# A nanobody against a clostridial ESAT-6-like protein

How do you grip a helical surface where charged and polar side chains surround small patches of hydrocarbon? Burying a carboxylate costs it its water, so a binder has to offer hydrogen bonds in return while still fitting against the nonpolar atoms nearby. That is the problem posed by our target, an ESAT-6-like protein from Clostridium, possibly one domain of it.

Here is the target: MASSKITITPQELTNSAGKFKRGSQTTAQLLSSLRSEVQRLESTWQGASQSAFFQKFDQLKKPLDEFVTVLDEINQQLTGVAKAMQDADNQIASKLR

And here is the starting nanobody: QVQLQESGGGLVQPGGSLRLSCAASGDISSYVAMGWYRQSPGKQRELVATIYGSGATFHVYSVKGRFTISRENAKNAWYLQMNSLKPEDTGVYYCHAKVSVDDESWGQGTQVTVSS

The two are predicted to dock like this:
């Protein structure tokens, strides 16, 4: 009796996976846009006082790129689970024919 | 261009173990993600496991508890320890690196065959 929360369909799981893919893409686009703006500021802003700002922004690059990658991989995992559920359902249906 | 080379594949009986290695030509300490994918005959390539630059790991549900990803920054390498192997684990295993969000590389692949 282990089915109390196994009510999600493969389609519902695919829809959830899609949200993570769109989240990954939207975040990547936002980061690209902000990085372009920081680059513009760096090329026009002269003096030593701005260097701490750019260093902090550079330190965020790797963890934010990791976050985007995690979202994309969550999409891949959920998509794979949905397909595995569909294949199992099809296998059961073919045996009942 | 980062070059990746897999090793450690082979033929093994069900319940057996293999350890895959991926050697990178560059310094992996700065990579965003390092991972393993696999492709079974007639199927699409699928994610197996990832280790991130932070050290966090992710394993897909079908291999959780049986496979373990790890890395050795000093050797510019990462590994996949595969235990309790099953016939459905059969396929070509590719190492994968994401140097940045838009910069990724793949190995040539190593065959893993699990059959009695």
């Amino acid at each position: 009796m282990a089915s109390s929360k196994i009510t999600i369909t493969p389609q519902e799981l695919t829809n959830s996976a899609g949200k993570f893919k769109r989240g990954s893409q939207t975040t990547a686009q936002l980061l690209s846009s902000l990085r372009s703006e920081v680059q513009r500021l760096e090329s026009t802003w002269q003096g030593a006082s701005q260097s701490a700002f750019f260093q902090k922004f550079d330190q965020l690059k790797k963890p934010l790129d990791e976050f985007v990658t995690v979202l994309d991989e969550i999409n891949q995992q959920l998509t794979g689970v949905a397909k595995a559920m569909q294949d199992a359902d099809n296998q059961i249906a073919s045996k009942l024919r | 261009q980062v070059q990746l080379q897999e090793s450690g594949g082979g033929l093994v009986q069900p319940g057996g173990s293999l350890r895959l290695s991926c050697a990178a030509s560059g310094d992996i300490s700065s990579y965003v993600a390092m991972g393993w994918y696999r492709q079974s005959p007639g199927k699409q390539r699928e994610l197996v496991a990832t280790i991130y630059g932070s050290g966090a790991t992710f394993h897909v549900y079908s291999v959780k508890g049986r496979f373990t990803i790890s890395r050795e920054n000093a050797k510019n390498a990462w590994y996949l320890q595969m235990n309790s192997l099953k016939p459905e684990d059969t396929g070509v295993y590719y190492c994968h690196a994401k140097v940045s969000v838009d910069d990724e590389s793949w190995g040539q692949g190593t065959q893993v065959t699990v059959s009695s």

Every structure and effect we discuss comes from computer prediction, and real binding may differ. Residues are numbered sequentially along each chain, without an antibody numbering scheme.

At the start, the binder's CDR1 lies by target K62, D65 and E66, its CDR2 runs from E66 to Q77, and its CDR3 meets D65, V68 and T69. Framework residues reach target E73, Q76 and Q77. Each trial swaps binder residues in the best design so far, which we call the reference.

## Trial 1: Y31L

We begin in CDR1 with Y31L, and predicted affinity rises. Tyrosine and leucine both merely graze target K62, so direct contacts do not explain the gain. Elsewhere, binder S54 adds a backbone hydrogen bond to target E66, perhaps because the loops settle differently. L31 goes into the reference.

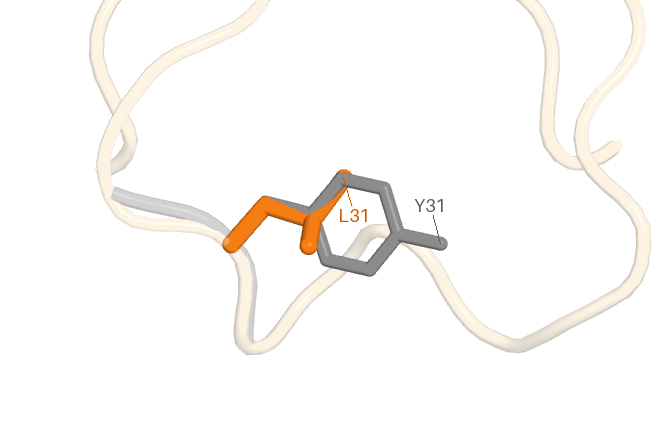
Y31L, with no target residue near enough to draw; in close-ups, old side chains are gray, new ones orange and target residues blue. Here and below, any dashes link polar atoms that lie close in one sampled model; the text goes by what most predictions agree on, which may be fewer bonds.

## Trial 2: Y52M

Y52M, in CDR2, is predicted to destabilize the complex greatly. The tyrosine lies against target E66, V70 and E73 and hydrogen-bonds to E73. Methionine reaches E66, T69 and V70 but loses E73, and a new hydrogen bond from binder K98 to target T69 does not compensate. A flexible thioether apparently cannot replace a flat ring tipped with a donor.

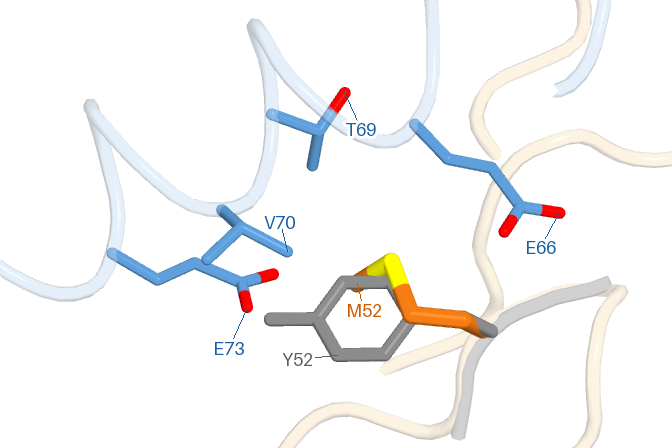
Y52M beside target E66, T69, V70 and E73.

## Trial 3: G53E and S54Y

With G53E and S54Y together, the design ranks far worse. In the reference, G53 brushes target K62 and E66, while S54 bonds to E66 through both backbone and side chain. The variant has no reliable pose, so we can only infer that added bulk, or an acid beside E66, disrupts this turn.

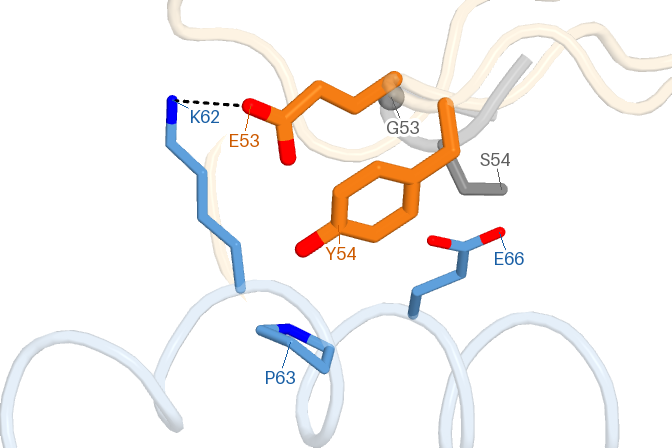
G53E and S54Y near target K62, P63 and E66.

## Trial 4: G53S and S54T

Now take G53S with S54T: predicted affinity falls steeply, and the binder cannot be placed with confidence. Threonine keeps a hydroxyl that could serve target E66, but adds a branch, while serine removes glycine's backbone freedom. Either might upset the turn.

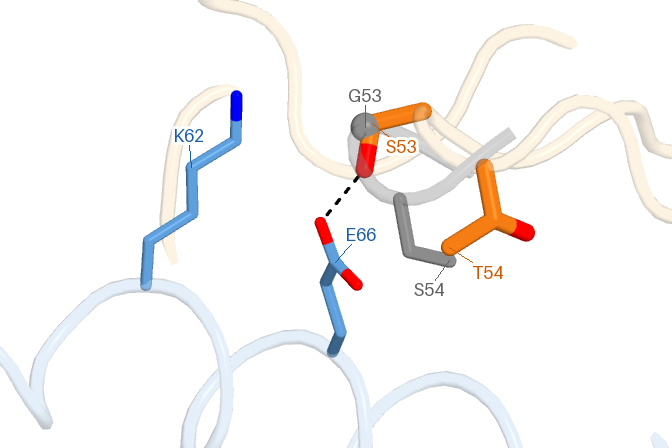
G53S and S54T near target K62 and E66.

## Trial 5: Y52G

Y52G ranks much worse and yields no dependable pose. Glycine has neither the ring that covers target V70 nor the hydroxyl that pairs with E73, which suggests that this side chain anchors the interface.

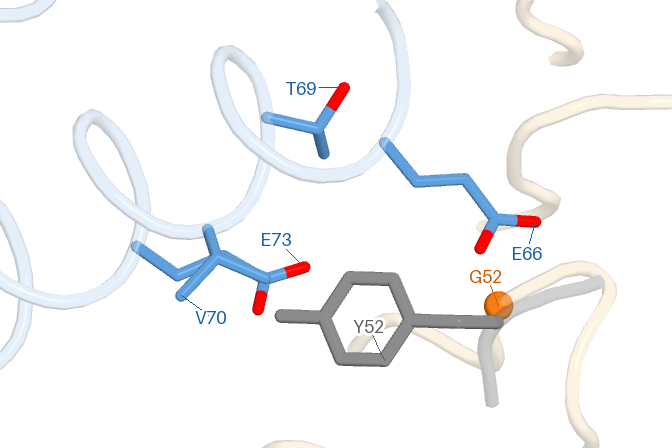
Y52G with target E66, T69, V70 and E73.

## Trial 6: S54A and S100R

Pairing S54A with S100R in CDR3 is predicted to destabilize the complex severely. Alanine removes a hydroxyl that bonds to target E66. Arginine brings length and charge where serine only skims target K61 and D65. Without a trustworthy pose, we cannot divide the blame.

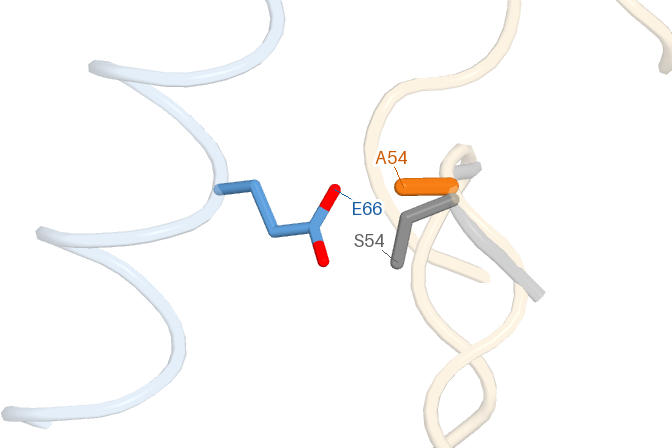
S54A laid onto the reference pose, beside target E66.

## Trial 7: V101T

For V101T, in CDR3, predicted affinity falls. Both residues rest on target D65 and V68, and their shapes are nearly identical. The likely difference is chemical: a hydroxyl replaces a methyl beside a nonpolar patch and finds no hydrogen bond to pay for shedding water.

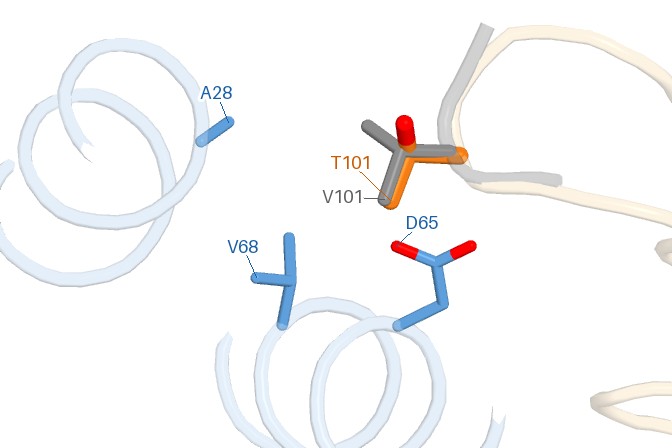
V101T with target A28, D65 and V68.

## Trial 8: L31F

L31F ranks worse than the reference. Phenylalanine, like leucine, makes only glancing contact with target K62, so the contacts offer no explanation. Both aromatic residues seen here trail leucine, possibly because of how they sit within the binder.

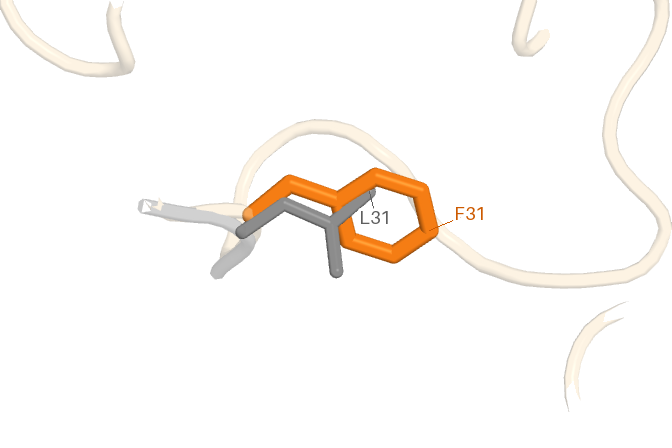
L31F, with no target residue close enough to show.

## Trial 9: Y52M and F58I

Combining Y52M with F58I, also in CDR2, is predicted to destabilize the complex. Methionine again gives up target E73. Isoleucine keeps phenylalanine's contacts with target E73 and Q77 and adds V70. Binder H59 gains a backbone bond to target Q77, while binder Y37 loses its bond to Q76.

Notice that the loss is milder than with Y52M alone. That hints that an aliphatic residue helps at 58, at least alongside methionine.

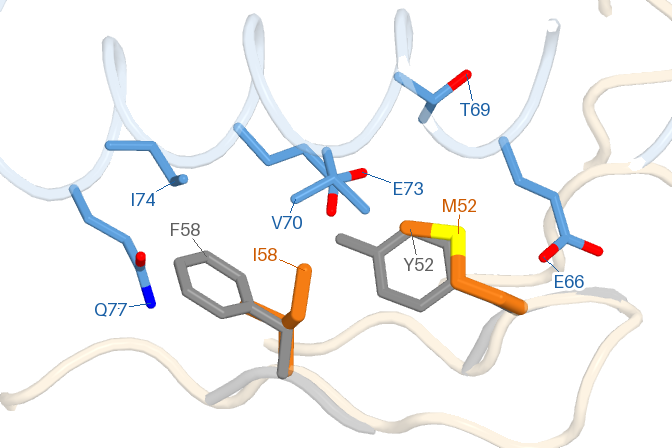
Y52M and F58I with target E66, T69, V70, E73, I74 and Q77.

## Trial 10: T50Q

With T50Q, in CDR2, predicted affinity falls sharply and no convincing pose emerges. Threonine sits against target E73 and hydrogen-bonds to it. Glutamine can also donate, but its longer arm probably does not fit so close to the helix.

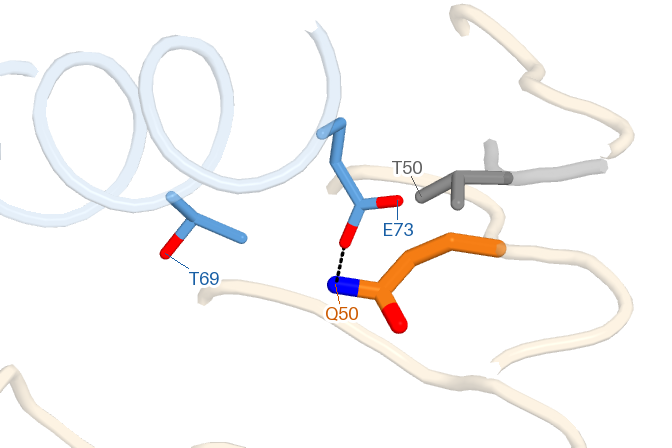
T50Q near target T69 and E73.

## Trial 11: L31Y and Y52N

L31Y with Y52N ranks far worse. The restored Y31 still hardly meets target K62, and asparagine retains only target E66, losing V70 and E73. Binder S54 loses both bonds to E66, and binder Y37 its bond to Q76, although binder Y61 picks up target Q77 and V81. Asparagine seems too short for tyrosine's job, but undoing the favorable swap at 31 may also contribute.

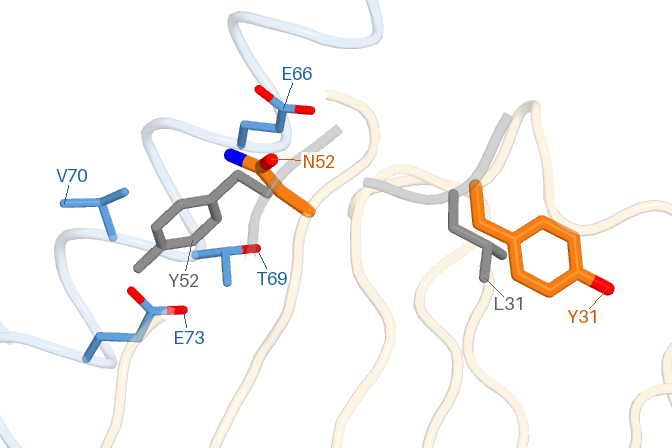
L31Y and Y52N, with target E66, T69, V70 and E73.

## Trial 12: S29D and F58L

S29D, in CDR1, together with F58L is predicted to stabilize the complex. Aspartate keeps serine's backbone hydrogen bond to target K62, and its charge may suit that lysine, though no salt bridge appears. Leucine holds target E73 and Q77 and also reaches I74, a natural hydrophobic partner.

Nearby, binder H59 gains a backbone bond to target Q77, and binder Y61 settles on V81. We cannot credit either swap alone, and both enter the reference.

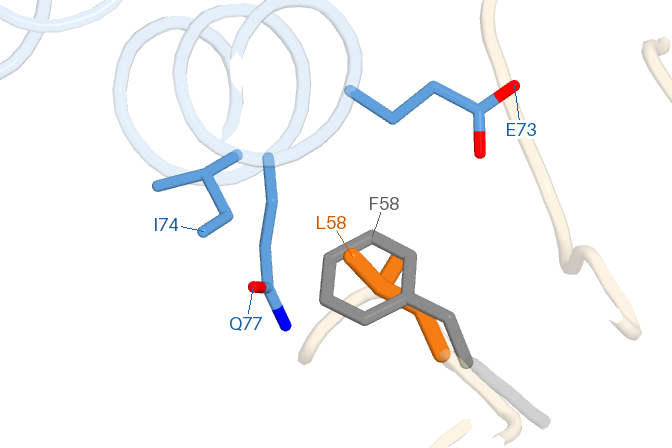
F58L with target E73, I74 and Q77.

## Trial 13: L31V

L31V produces a large fall in predicted affinity. Valine stays as marginal to target K62 as leucine, but other contacts move: binder V32 gains K62, and binder V101 trades its packing on target D65 for A28. Branching next to the backbone may shift CDR1 and the binder's seating with it.

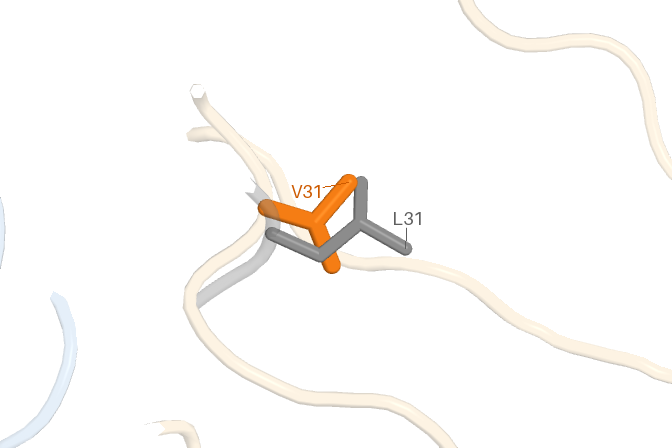
L31V, with no target residue within drawing range.

## Trial 14: Y52R

The Y52R variant ranks much worse. Arginine forms a salt bridge with target E73 and touches V70, but leaves E66. Binder K98 gains a bond to target T69, while binder S54 loses its side-chain bond to E66, L47 loses E73 and L58 loses I74. Complementary charge apparently cannot make up for the ring's fit.

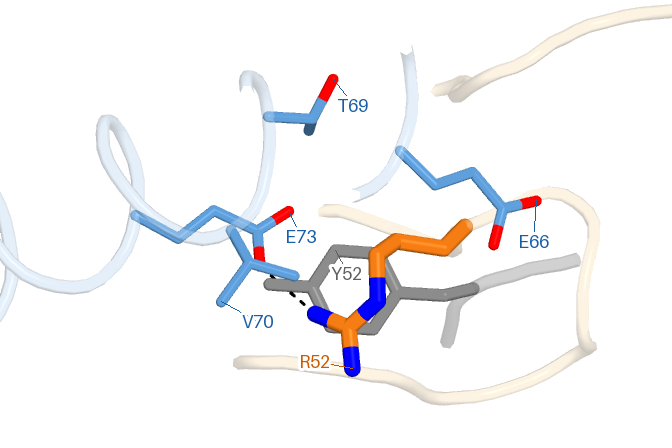
Y52R with target E66, T69, V70 and E73.

## Trial 15: G53S and S54D

G53S plus S54D is predicted to destabilize the complex heavily, leaving the pose uncertain. Aspartate would face target E66 with a like charge where serine donates a hydrogen bond. Losing glycine may matter too, as G53S also features in trial 4.

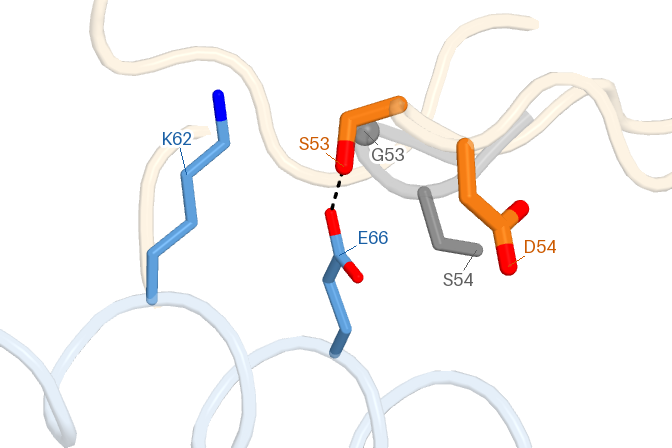
G53S and S54D near target K62 and E66.

## Trial 16: V32Q and G53N

When V32Q accompanies G53N, predicted affinity falls a long way, and no credible pose remains. V32, in CDR1, nestles against target D65 and E66, with G53 also beside E66. Two larger amides could crowd this spot, though we cannot separate their effects.

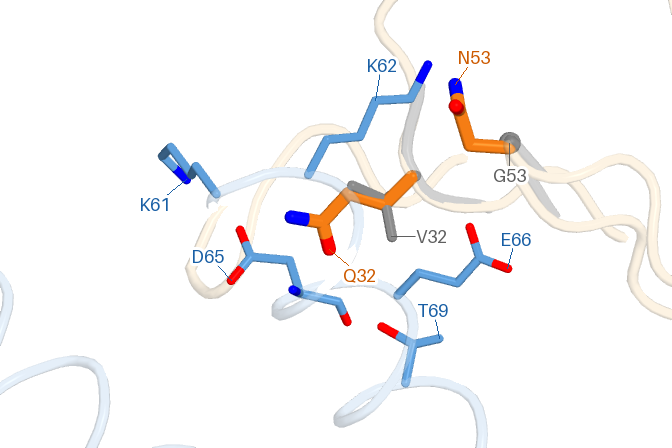
V32Q and G53N laid onto the reference pose, near target K61, K62, D65, E66 and T69.

## Trial 17: D29E and G53T

D29E with G53T ranks far worse. Glutamate preserves the backbone bond to target K62, and threonine adds a hydrogen bond to target E66. Binder L31 and V32 also gain contacts with K62. These additions do not explain the loss; strain from replacing glycine is one possibility.

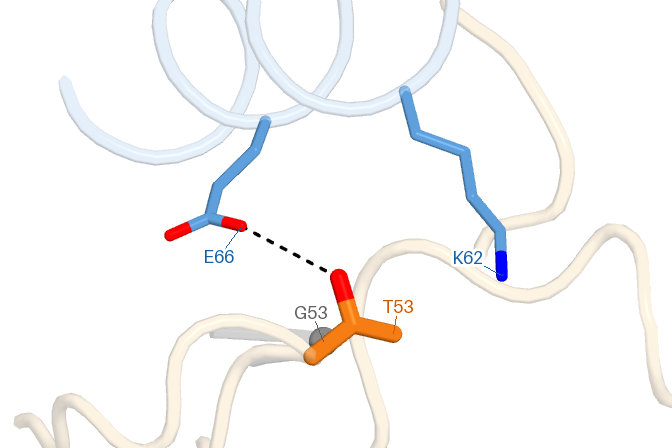
G53T beside target K62 and E66.

## Trial 18: Y52R and V101R

Y52R together with V101R is predicted to destabilize the complex greatly, and the binder's placement is unresolved. Y52R is already costly alone. V101 by now bonds to target D65 through its backbone and rests on D65 and V68, a spot that probably has little use for a long, charged side chain.

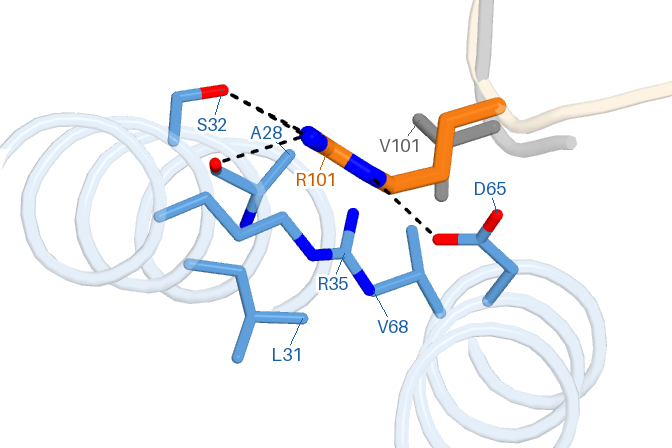
V101R with target A28, L31, S32, R35, D65 and V68.

## What this target wants

The best design is that of trial 12, carrying Y31L, S29D and F58L. It ranks far better than the start, with moderate confidence in its predicted interface.

Its sequence is: QVQLQESGGGLVQPGGSLRLSCAASGDIDSLVAMGWYRQSPGKQRELVATIYGSGATLHVYSVKGRFTISRENAKNAWYLQMNSLKPEDTGVYYCHAKVSVDDESWGQGTQVTVSS

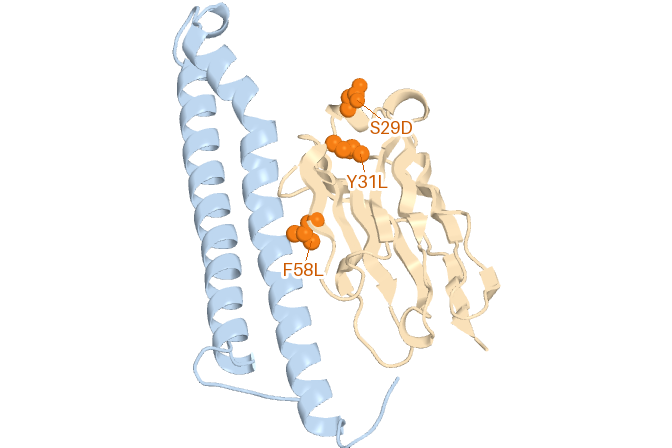
The final complex, with the target pale blue, the binder pale orange and side chains that differ from the start as orange spheres.

The predictions favor a snug CDR2 that supplies neutral donors to the target's glutamates. Binder Y52 covers target V70 and bonds to E73, with compact T50 as a second donor. Binder S54 serves target E66, next to G53. Every design altering 53 or 54 ranks far worse, although neither is ever changed alone.

Around that core, they favor modest hydrophobic residues on the binder: V101 against target V68, V32 against D65 and E66, and leucine at 31, despite its slight contact. L58 by target I74 and D29 by K62 are supported as a pair. Binder H59 and Y61 extend the contact to target Q77 and V81.

On this evidence, avoid replacing Y52, enlarging the turn at 53 and 54, lengthening T50, making 101 polar, or putting an aromatic residue or valine at 31. And be wary of trading fit for a salt bridge or an extra hydrogen bond, since a design can gain either and still fall in predicted affinity.